# Shaping a nanobody against a DUF47 family protein

The target is a DUF47 family protein from Ignisphaera aggregans: MNRTNIVQMLEDTVYKHSRYVERCKIALKRVSQGKKLDKLNEGLSNLAKLSKRLEEILRFISDSLSSKNLSIEEIESIATITFYIYEVSVEEERVIWLKYAKEFSNEQQIEDVNAHLMRLEHLKNVAKEVLDNVEKCSTFLFR

The starting nanobody, numbered sequentially along its chain, is: EVQLVESGGGLVQAGGSLRLSCVASGIISSLNSIAWYRQPPGNERDWVATILRSGEIYADSVKGRFTVSRDNAKNTLYLQMNSLEPEDTATYYCWDNLRKIWGQGTLVTVSS

Predicted starting complex, target first:
Amino acid sequence: MNRTNIVQMLEDTVYKHSRYVERCKIALKRVSQGKKLDKLNEGLSNLAKLSKRLEEILRFISDSLSSKNLSIEEIESIATITFYIYEVSVEEERVIWLKYAKEFSNEQQIEDVNAHLMRLEHLKNVAKEVLDNVEKCSTFLFR
Amino acid sequence: EVQLVESGGGLVQAGGSLRLSCVASGIISSLNSIAWYRQPPGNERDWVATILRSGEIYADSVKGRFTVSRDNAKNTLYLQMNSLEPEDTATYYCWDNLRKIWGQGTLVTVSS
Repeated sequence: MNRTNIVQMLEDTVYKHSRYVERCKIALKRVSQGKKLDKLNEGLSNLAKLSKRLEEILRFISDSLSSKNLSIEEIESIATITFYIYEVSVEEERVIWLKYAKEFSNEQQIEDVNAHLMRLEHLKNVAKEVLDNVEKCSTFLFR
Repeated sequence: EVQLVESGGGLVQAGGSLRLSCVASGIISSLNSIAWYRQPPGNERDWVATILRSGEIYADSVKGRFTVSRDNAKNTLYLQMNSLEPEDTATYYCWDNLRKIWGQGTLVTVSS
């Protein structure tokens, strides 16, 4: 993972994630009308890949904060984007998985949903860790 | 001394428009950690909009009606509010998430 582009990677990934949230919301409504199951499955797969990538990027950022190789502008952007992930992105995806589970009640699909909910809790925890670390960095840098 | 100063609030009829400004100064040398929030009367503060380099992100309640923008030369963040509704009535704030600094806010009242 290339440090030079880490903030851009995080920003691009969160933006794509938000767009797939919208696509999945639309697809869920259409599946309840008997259409576009393939579109829902494709959208869900991409959404999960994007939230998994958000976690990977945030873990790399957490390591980068320890090395203190980030500029103040990068730290500011990380704080903004990570707060959005923590407060908004996780909850939006969680709601989508819960609505999916409501439409499909078989045991395998429920187990798959629970695995995704657990993954989202991990993402939220990593985001919280990054937020705590950038706050510590800002206190040190502004003294 | 660090300040976020919001301005542009006022009384407007439903369907009207307002443009809010948020000027950052002091140790807030950039707008990268700043976002728009609002607090309706008697309620908690709610996130409204964030500007990213890849695009803008909005709360569902304001999508399509509000536009966030920035002027880096003036260190100013803007919120263009169109098609205002009575439920948009709130005190509007800028918040620096990194530095944990709130502005004093600007009151927007939308009458029916």

All structures and outcomes here are computed predictions, and none comes from an experiment.

## The CDR loops and target Glu11 and Glu76

What happens when the nanobody takes Arg53Met, Gly55Lys and Asn97Asp? Arg53 hydrogen-bonds to target Gln8 and salt-bridges Glu11, Gly55 grazes target Tyr15, and Asn97 bonds to target Ala79's backbone and touches Phe83.

Result: The variant scores below the starting design, which remains the parent. Met53 lies against target Val7, Gln8, Glu11 and Ser77, and Lys55 against target Tyr15. These contacts may not repay the polar bonds lost at binder positions 53 and 97.

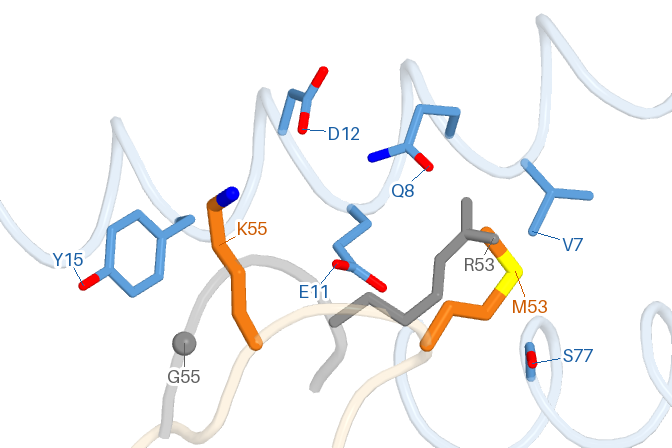
Arg53Met and Gly55Lys near target Gln8, Glu11 and Tyr15, with old side chains gray, new ones orange and target residues blue. Here and below, any dashes link polar atoms that lie close in one sampled model; the discussion ignores those that don't recur across predictions.

How do Ser30Gly, Ile34Val and Leu52Gly fare? Ser30 hydrogen-bonds to target Glu76, Ile34 skims target Thr80, and Leu52 rests against target Glu11.

Result: Predicted binding is far weaker. The variant cannot be placed reliably on the target, so contacts offer no explanation.

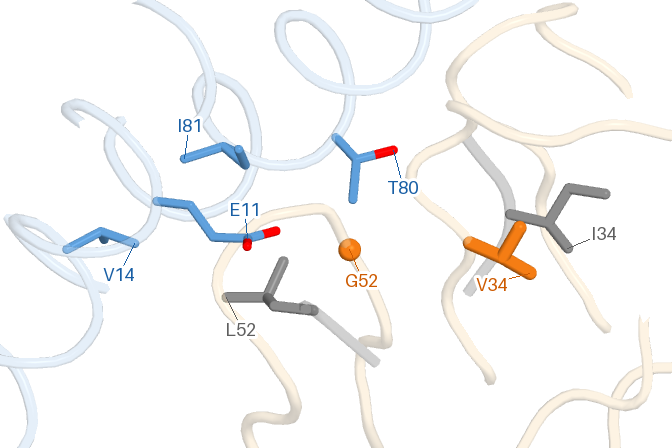
Leu52Gly and Ile34Val, overlaid on the parent's pose, near target Glu11, Thr80 and Ile81.

What about Ser30Lys, Asn32Ile and Thr50Ile? Ser30 and Asn32 contact target Glu76, and Asn32's backbone bonds to target Thr80, which Thr50 just reaches.

Result: The variant scores about level with the parent, which stays. Ile32 meets target Glu73 and Ile50 meets target Tyr84, perhaps offsetting lost hydrogen bonds such as Ser30's.

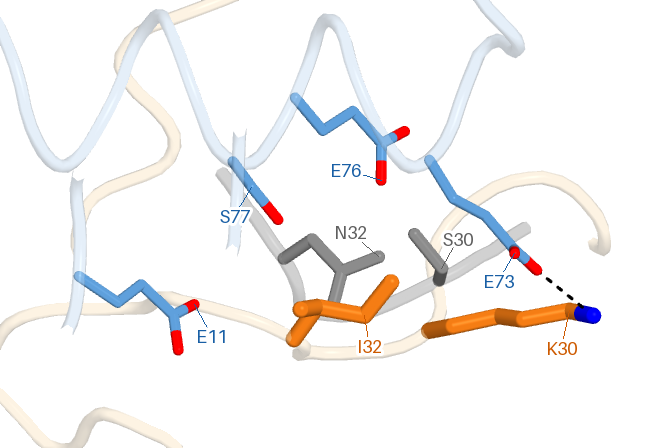
Asn32Ile and Ser30Lys near target Glu73, Glu76 and Ser77.

## CDR2 and the surface around target Tyr84

What follows from Ile28Gly and Ile57Leu? Ile28 has no lasting contact with the target, while Ile57 leans on target Tyr84.

Result: Predicted binding is far stronger, and this variant becomes the parent. Leu57 touches both target Tyr15 and Tyr84, and Leu98 gains a backbone bond to target Ser138. Leucine's branching may suit the two rings, although Gly28, still without steady contact, could contribute by reshaping CDR1.

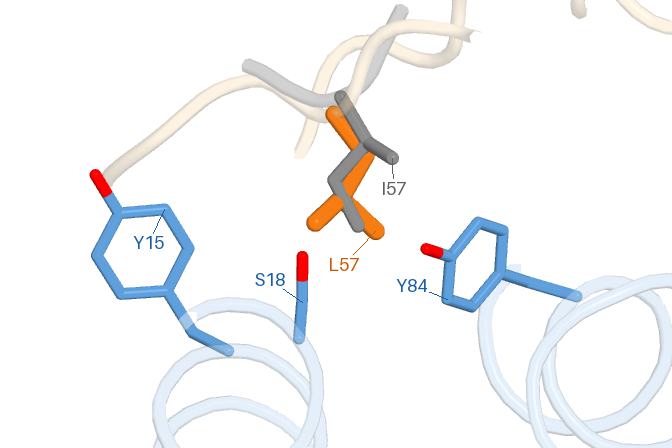
Ile57Leu near target Tyr15, Ser18 and Tyr84.

Where do Leu52Ile, Leu57Lys and Leu98Phe lead? Leu52 touches target Glu11, Leu57 the two tyrosines, and Leu98 a largely nonpolar patch including target Ile75, Ala79, Val134 and Phe142.

Result: The variant scores far below the parent. Ile52 shifts to target Ile81, Lys57 trades target Tyr15 for a bond to Ser18, and Phe98 loses target Ala79. Any of the three leucines may fit better than its replacement.

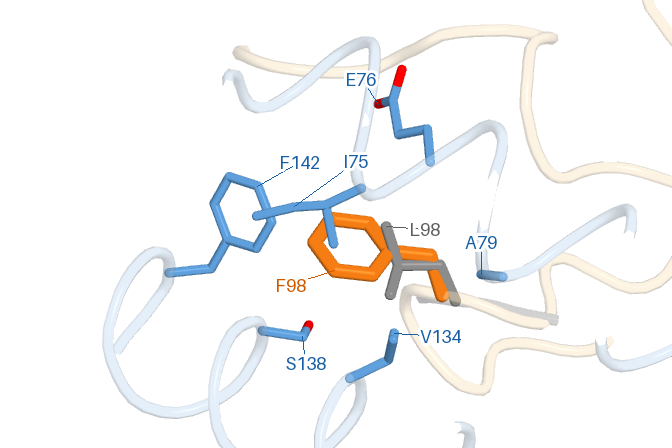
Leu98Phe among target Ile75, Ala79, Val134, Ser138 and Phe142.

## Along the target helix bearing Glu76

What do Ser30Asp and Arg53Ile do? Ser30 bonds to target Glu76, while Arg53 touches target Val7 and bonds to Gln8 and Glu11.

Result: The pair is expected to reduce affinity greatly. Asp30 places a negative charge beside target Glu76, a likely source of repulsion, and Asn32 loses its bond to that glutamate. Ile53 keeps only the backbone bond to target Glu11.

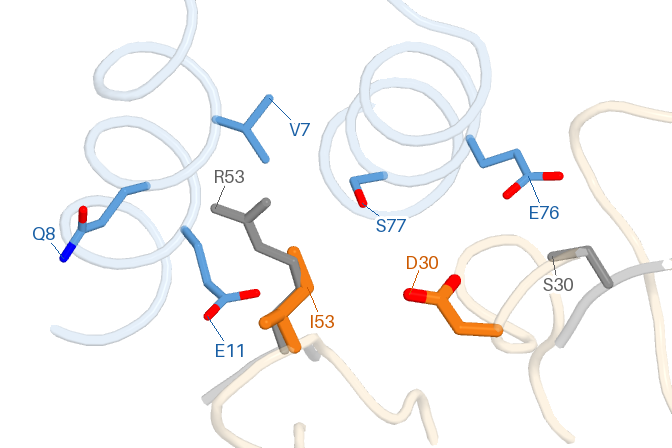
Arg53Ile and Ser30Asp near target Val7, Gln8, Glu11 and Glu76.

How does the parent respond to Ser33Leu, Arg53His and Asn97His? Ser33 sits against target Glu76, Arg53 contacts target Val7, Gln8 and Glu11, and Asn97 contacts target Ala79 and Phe83.

Result: Predicted binding is much weaker. Leu33 still touches target Glu76, but Asn32 no longer does. His53 retains just the backbone bond, and His97 loses target Ala79. Extra bulk at binder positions 33 and 97 may disturb how the loops sit.

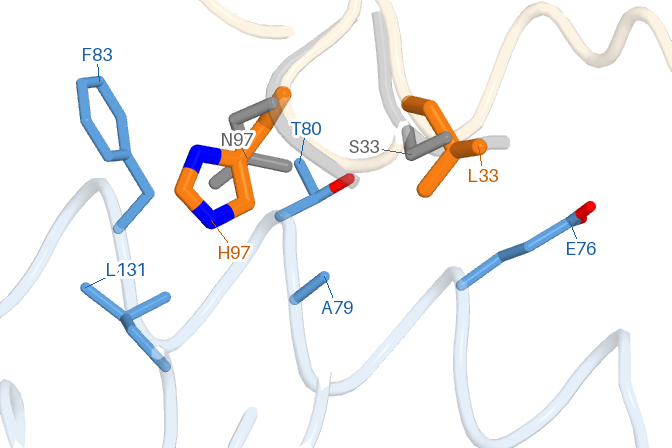
Asn97His and Ser33Leu near target Glu76, Ala79 and Phe83.

What comes of Asn32Ile, Leu52Ala and Ser54Phe? Asn32 bonds to target Glu76 and Thr80, while Leu52 and the backbone of Ser54 engage target Glu11.

Result: This variant scores far below the parent. Phe54 spreads across target Glu11, Val14, Tyr15 and Ile81, but Ala52 hardly reaches the target. Since Asn32Ile also appears in a neutral variant, the shortened Ala52 or bulky Phe54 is the likelier cause.

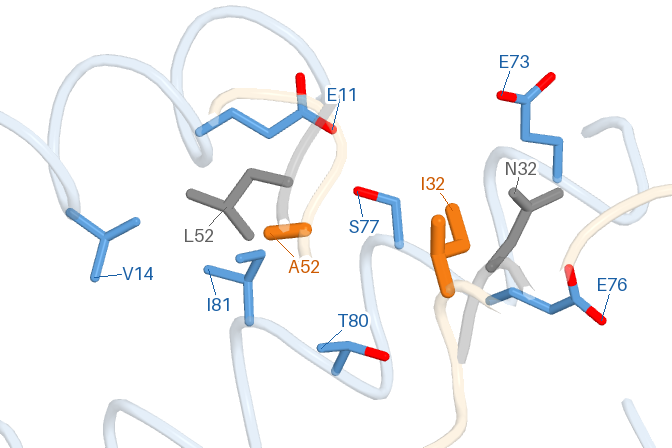
Asn32Ile and Leu52Ala near target Glu11, Glu76, Thr80 and Ile81.

## CDR3, CDR1 and the surface around target Phe83

What is the effect of Ser54Arg, Asn97Ala and Lys100Arg? Ser54's backbone bonds to target Glu11, Asn97 bonds to target Ala79 and touches Phe83, and Lys100 lies against target Glu135.

Result: The changes are expected to enhance affinity, and all pass into the new parent. Arg100 salt-bridges target Glu135, bonds to the backbone of target Leu131 and touches Phe83, so its broad, charged tip plausibly helps. Ala97 keeps the packing without the hydrogen bond, and Arg54 preserves the backbone bond.

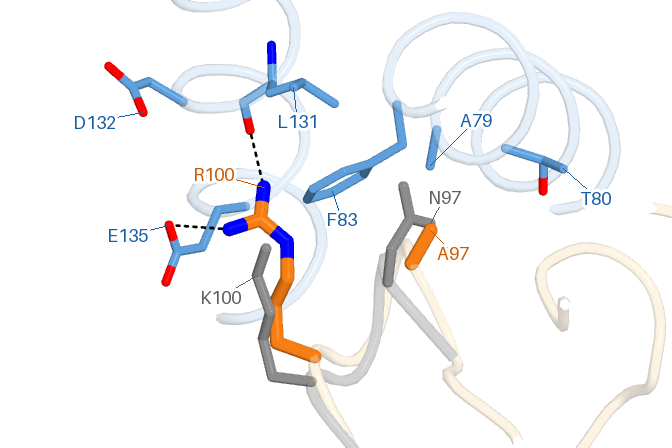
Asn97Ala and Lys100Arg near target Ala79, Phe83, Leu131 and Glu135.

How do Ser30Asn, Ser33Gly and Ile34Thr compare? Both serines contact target Glu76, and Ile34 brushes target Thr80.

Result: Predicted binding is essentially unchanged, and the parent stays. Binder residues 30, 32 and 33 let go of target Glu76. In possible compensation, Thr34 bonds to target Thr80 and binder Arg70 salt-bridges target Glu76.

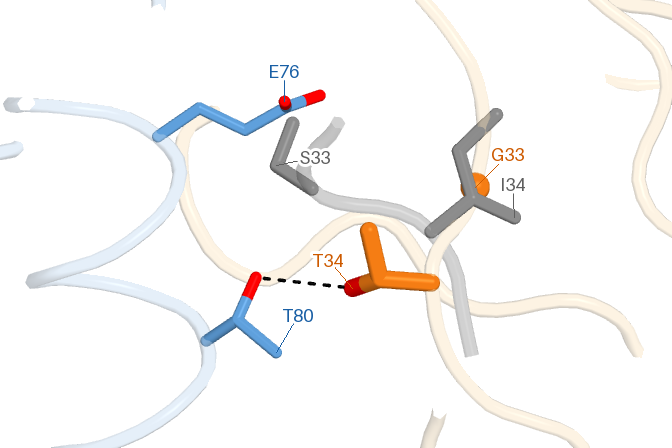
Ile34Thr and Ser33Gly near target Glu76 and Thr80.

What happens with Ser33Arg and Ala97Tyr? Ser33 touches target Glu76, and Ala97 sits against target Ala79 and Phe83.

Result: A large reduction in affinity is expected. Arg33 salt-bridges target Glu76, but binder Arg99 loses its own bridge there. Tyr97 meets target Thr80 and Phe83, while Leu98 loses its bond to target Ser138. Crowding at binder positions 33 and 97 again seems plausible.

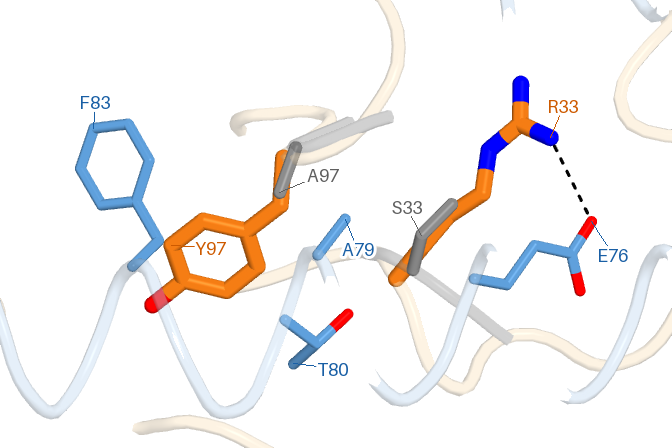
Ala97Tyr and Ser33Arg near target Glu76, Ala79, Thr80 and Phe83.

## The CDR2 turn at target Glu11 and Tyr15

Where do Leu31Val, Arg53Pro and Gly55Thr take the design? Leu31 has no persistent target contact, Arg53 touches target Val7 and salt-bridges Glu11, and Gly55's backbone bonds to target Tyr15.

Result: The variant scores above the parent and replaces it. Pro53 rests on target Glu11, and Thr55 bonds to that glutamate through backbone and side chain. Thr55 also covers target Tyr15, which Leu57 releases, and Leu52 gains target Thr80 and Ile81. A better-seated turn may outweigh the lost salt bridge.

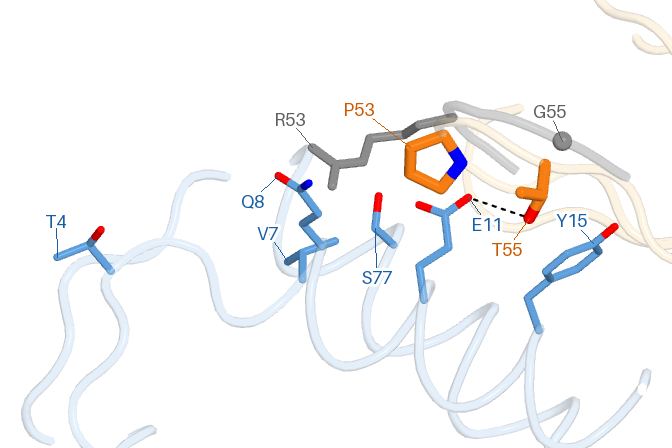
Arg53Pro and Gly55Thr near target Val7, Glu11 and Tyr15.

What about Arg54Asp and Thr55Val? Arg54 salt-bridges target Glu11 and Asp12, while Thr55 bonds to target Glu11 and touches Tyr15.

Result: The variant scores about the same, so the parent is kept. Both new residues keep backbone bonds to target Glu11 and lie against it. That may matter more than the lost side-chain bonds or the like charge on Asp54.

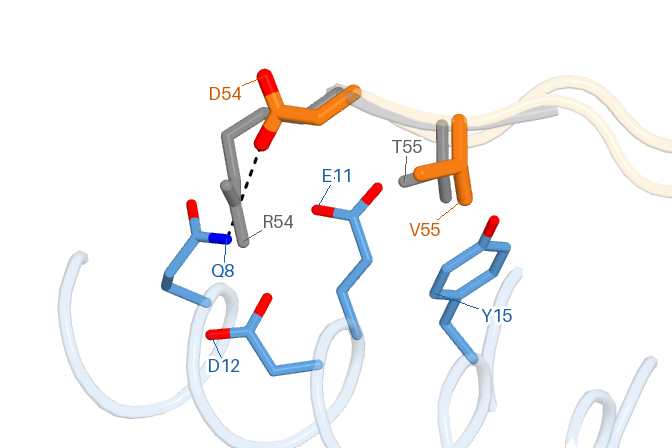
Arg54Asp and Thr55Val near target Glu11, Asp12 and Tyr15.

What follows from Ile34Gly, Pro53Arg and Thr55Ser? Ile34 grazes target Thr80, Pro53 touches target Glu11, and Thr55 engages target Glu11 and Tyr15.

Result: Little change in affinity is expected, and the parent remains. Ser55 preserves threonine's bonds, and Arg53 adds a backbone bond to target Glu11. Asn32 loses its contacts, but Ser33 bonds to target Thr80, possibly balancing the loss.

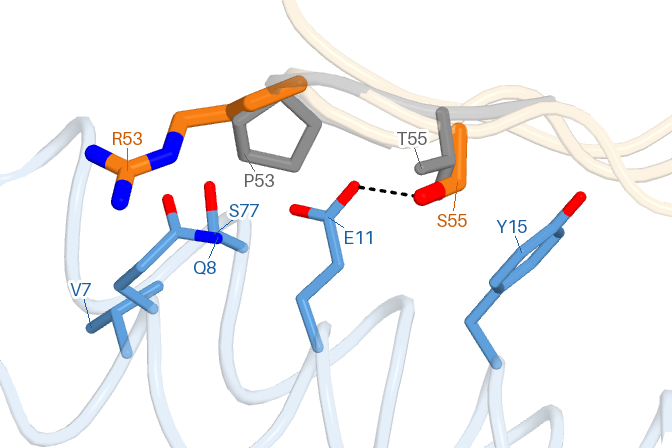
Thr55Ser and Pro53Arg near target Gln8, Glu11 and Tyr15.

How do Thr50Ile, Leu52His and Arg100His fare? Thr50 skims target Thr80 and Tyr84, Leu52 touches target Glu11, Thr80 and Ile81, and Arg100 salt-bridges target Asp132 and Glu135.

Result: Predicted binding is far weaker. His100 hydrogen-bonds to target Glu135 but lacks both salt bridges, and His52 brings a polar ring to leucine's contacts; either could be costly. Ile50, now against target Thr80 and Tyr84, is less suspect, having appeared in a neutral variant.

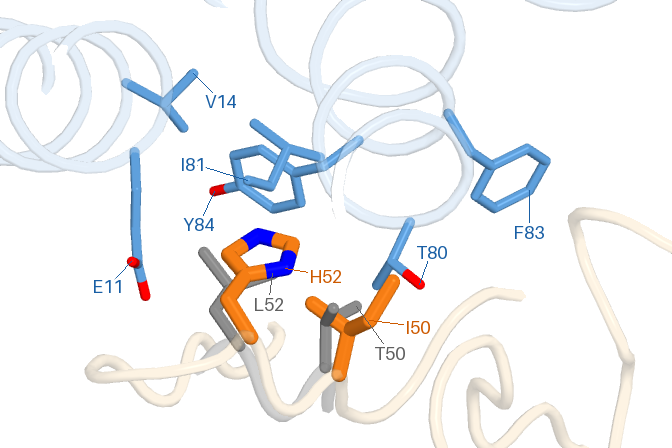
Leu52His and Thr50Ile near target Glu11, Thr80, Ile81 and Tyr84.

## The whole interface

The best design carries Ile28Gly, Leu31Val, Arg53Pro, Ser54Arg, Gly55Thr, Ile57Leu, Asn97Ala and Lys100Arg. It scores far above the start, with a confidently modelled interface.

Its sequence is: EVQLVESGGGLVQAGGSLRLSCVASGIGSSVNSIAWYRQPPGNERDWVATILPRTELYADSVKGRFTVSRDNAKNTLYLQMNSLEPEDTATYYCWDALRRIWGQGTLVTVSS

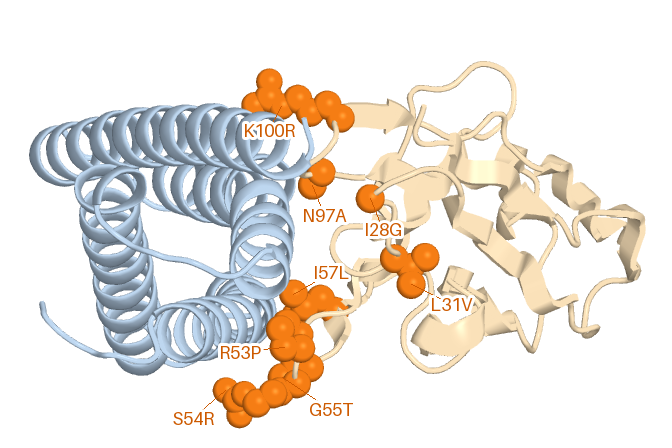
The final complex, with the target pale blue, the binder pale orange and side chains that differ from the start as orange spheres.

Because changes always come in groups, each position's preference is an inference. The predictions favor leucine at binder positions 52, 57 and 98, facing target Ile81, Tyr84 and the patch around Val134, respectively. Binder Tyr37, Trp47 and Trp95 add aromatic packing around target Phe83 and Tyr84.

They also favor arginine at binder positions 99 and 100, paired with target Glu76, Asp132 and Glu135, and small residues at binder positions 33 and 97. At target Glu11, backbone bonds from binder positions 54 and 55 appear more important than charge.

The predictions argue against replacing binder Leu52, adding bulk at 33 or 97, and placing an acid at 30, lysine at 57 or histidine at 100.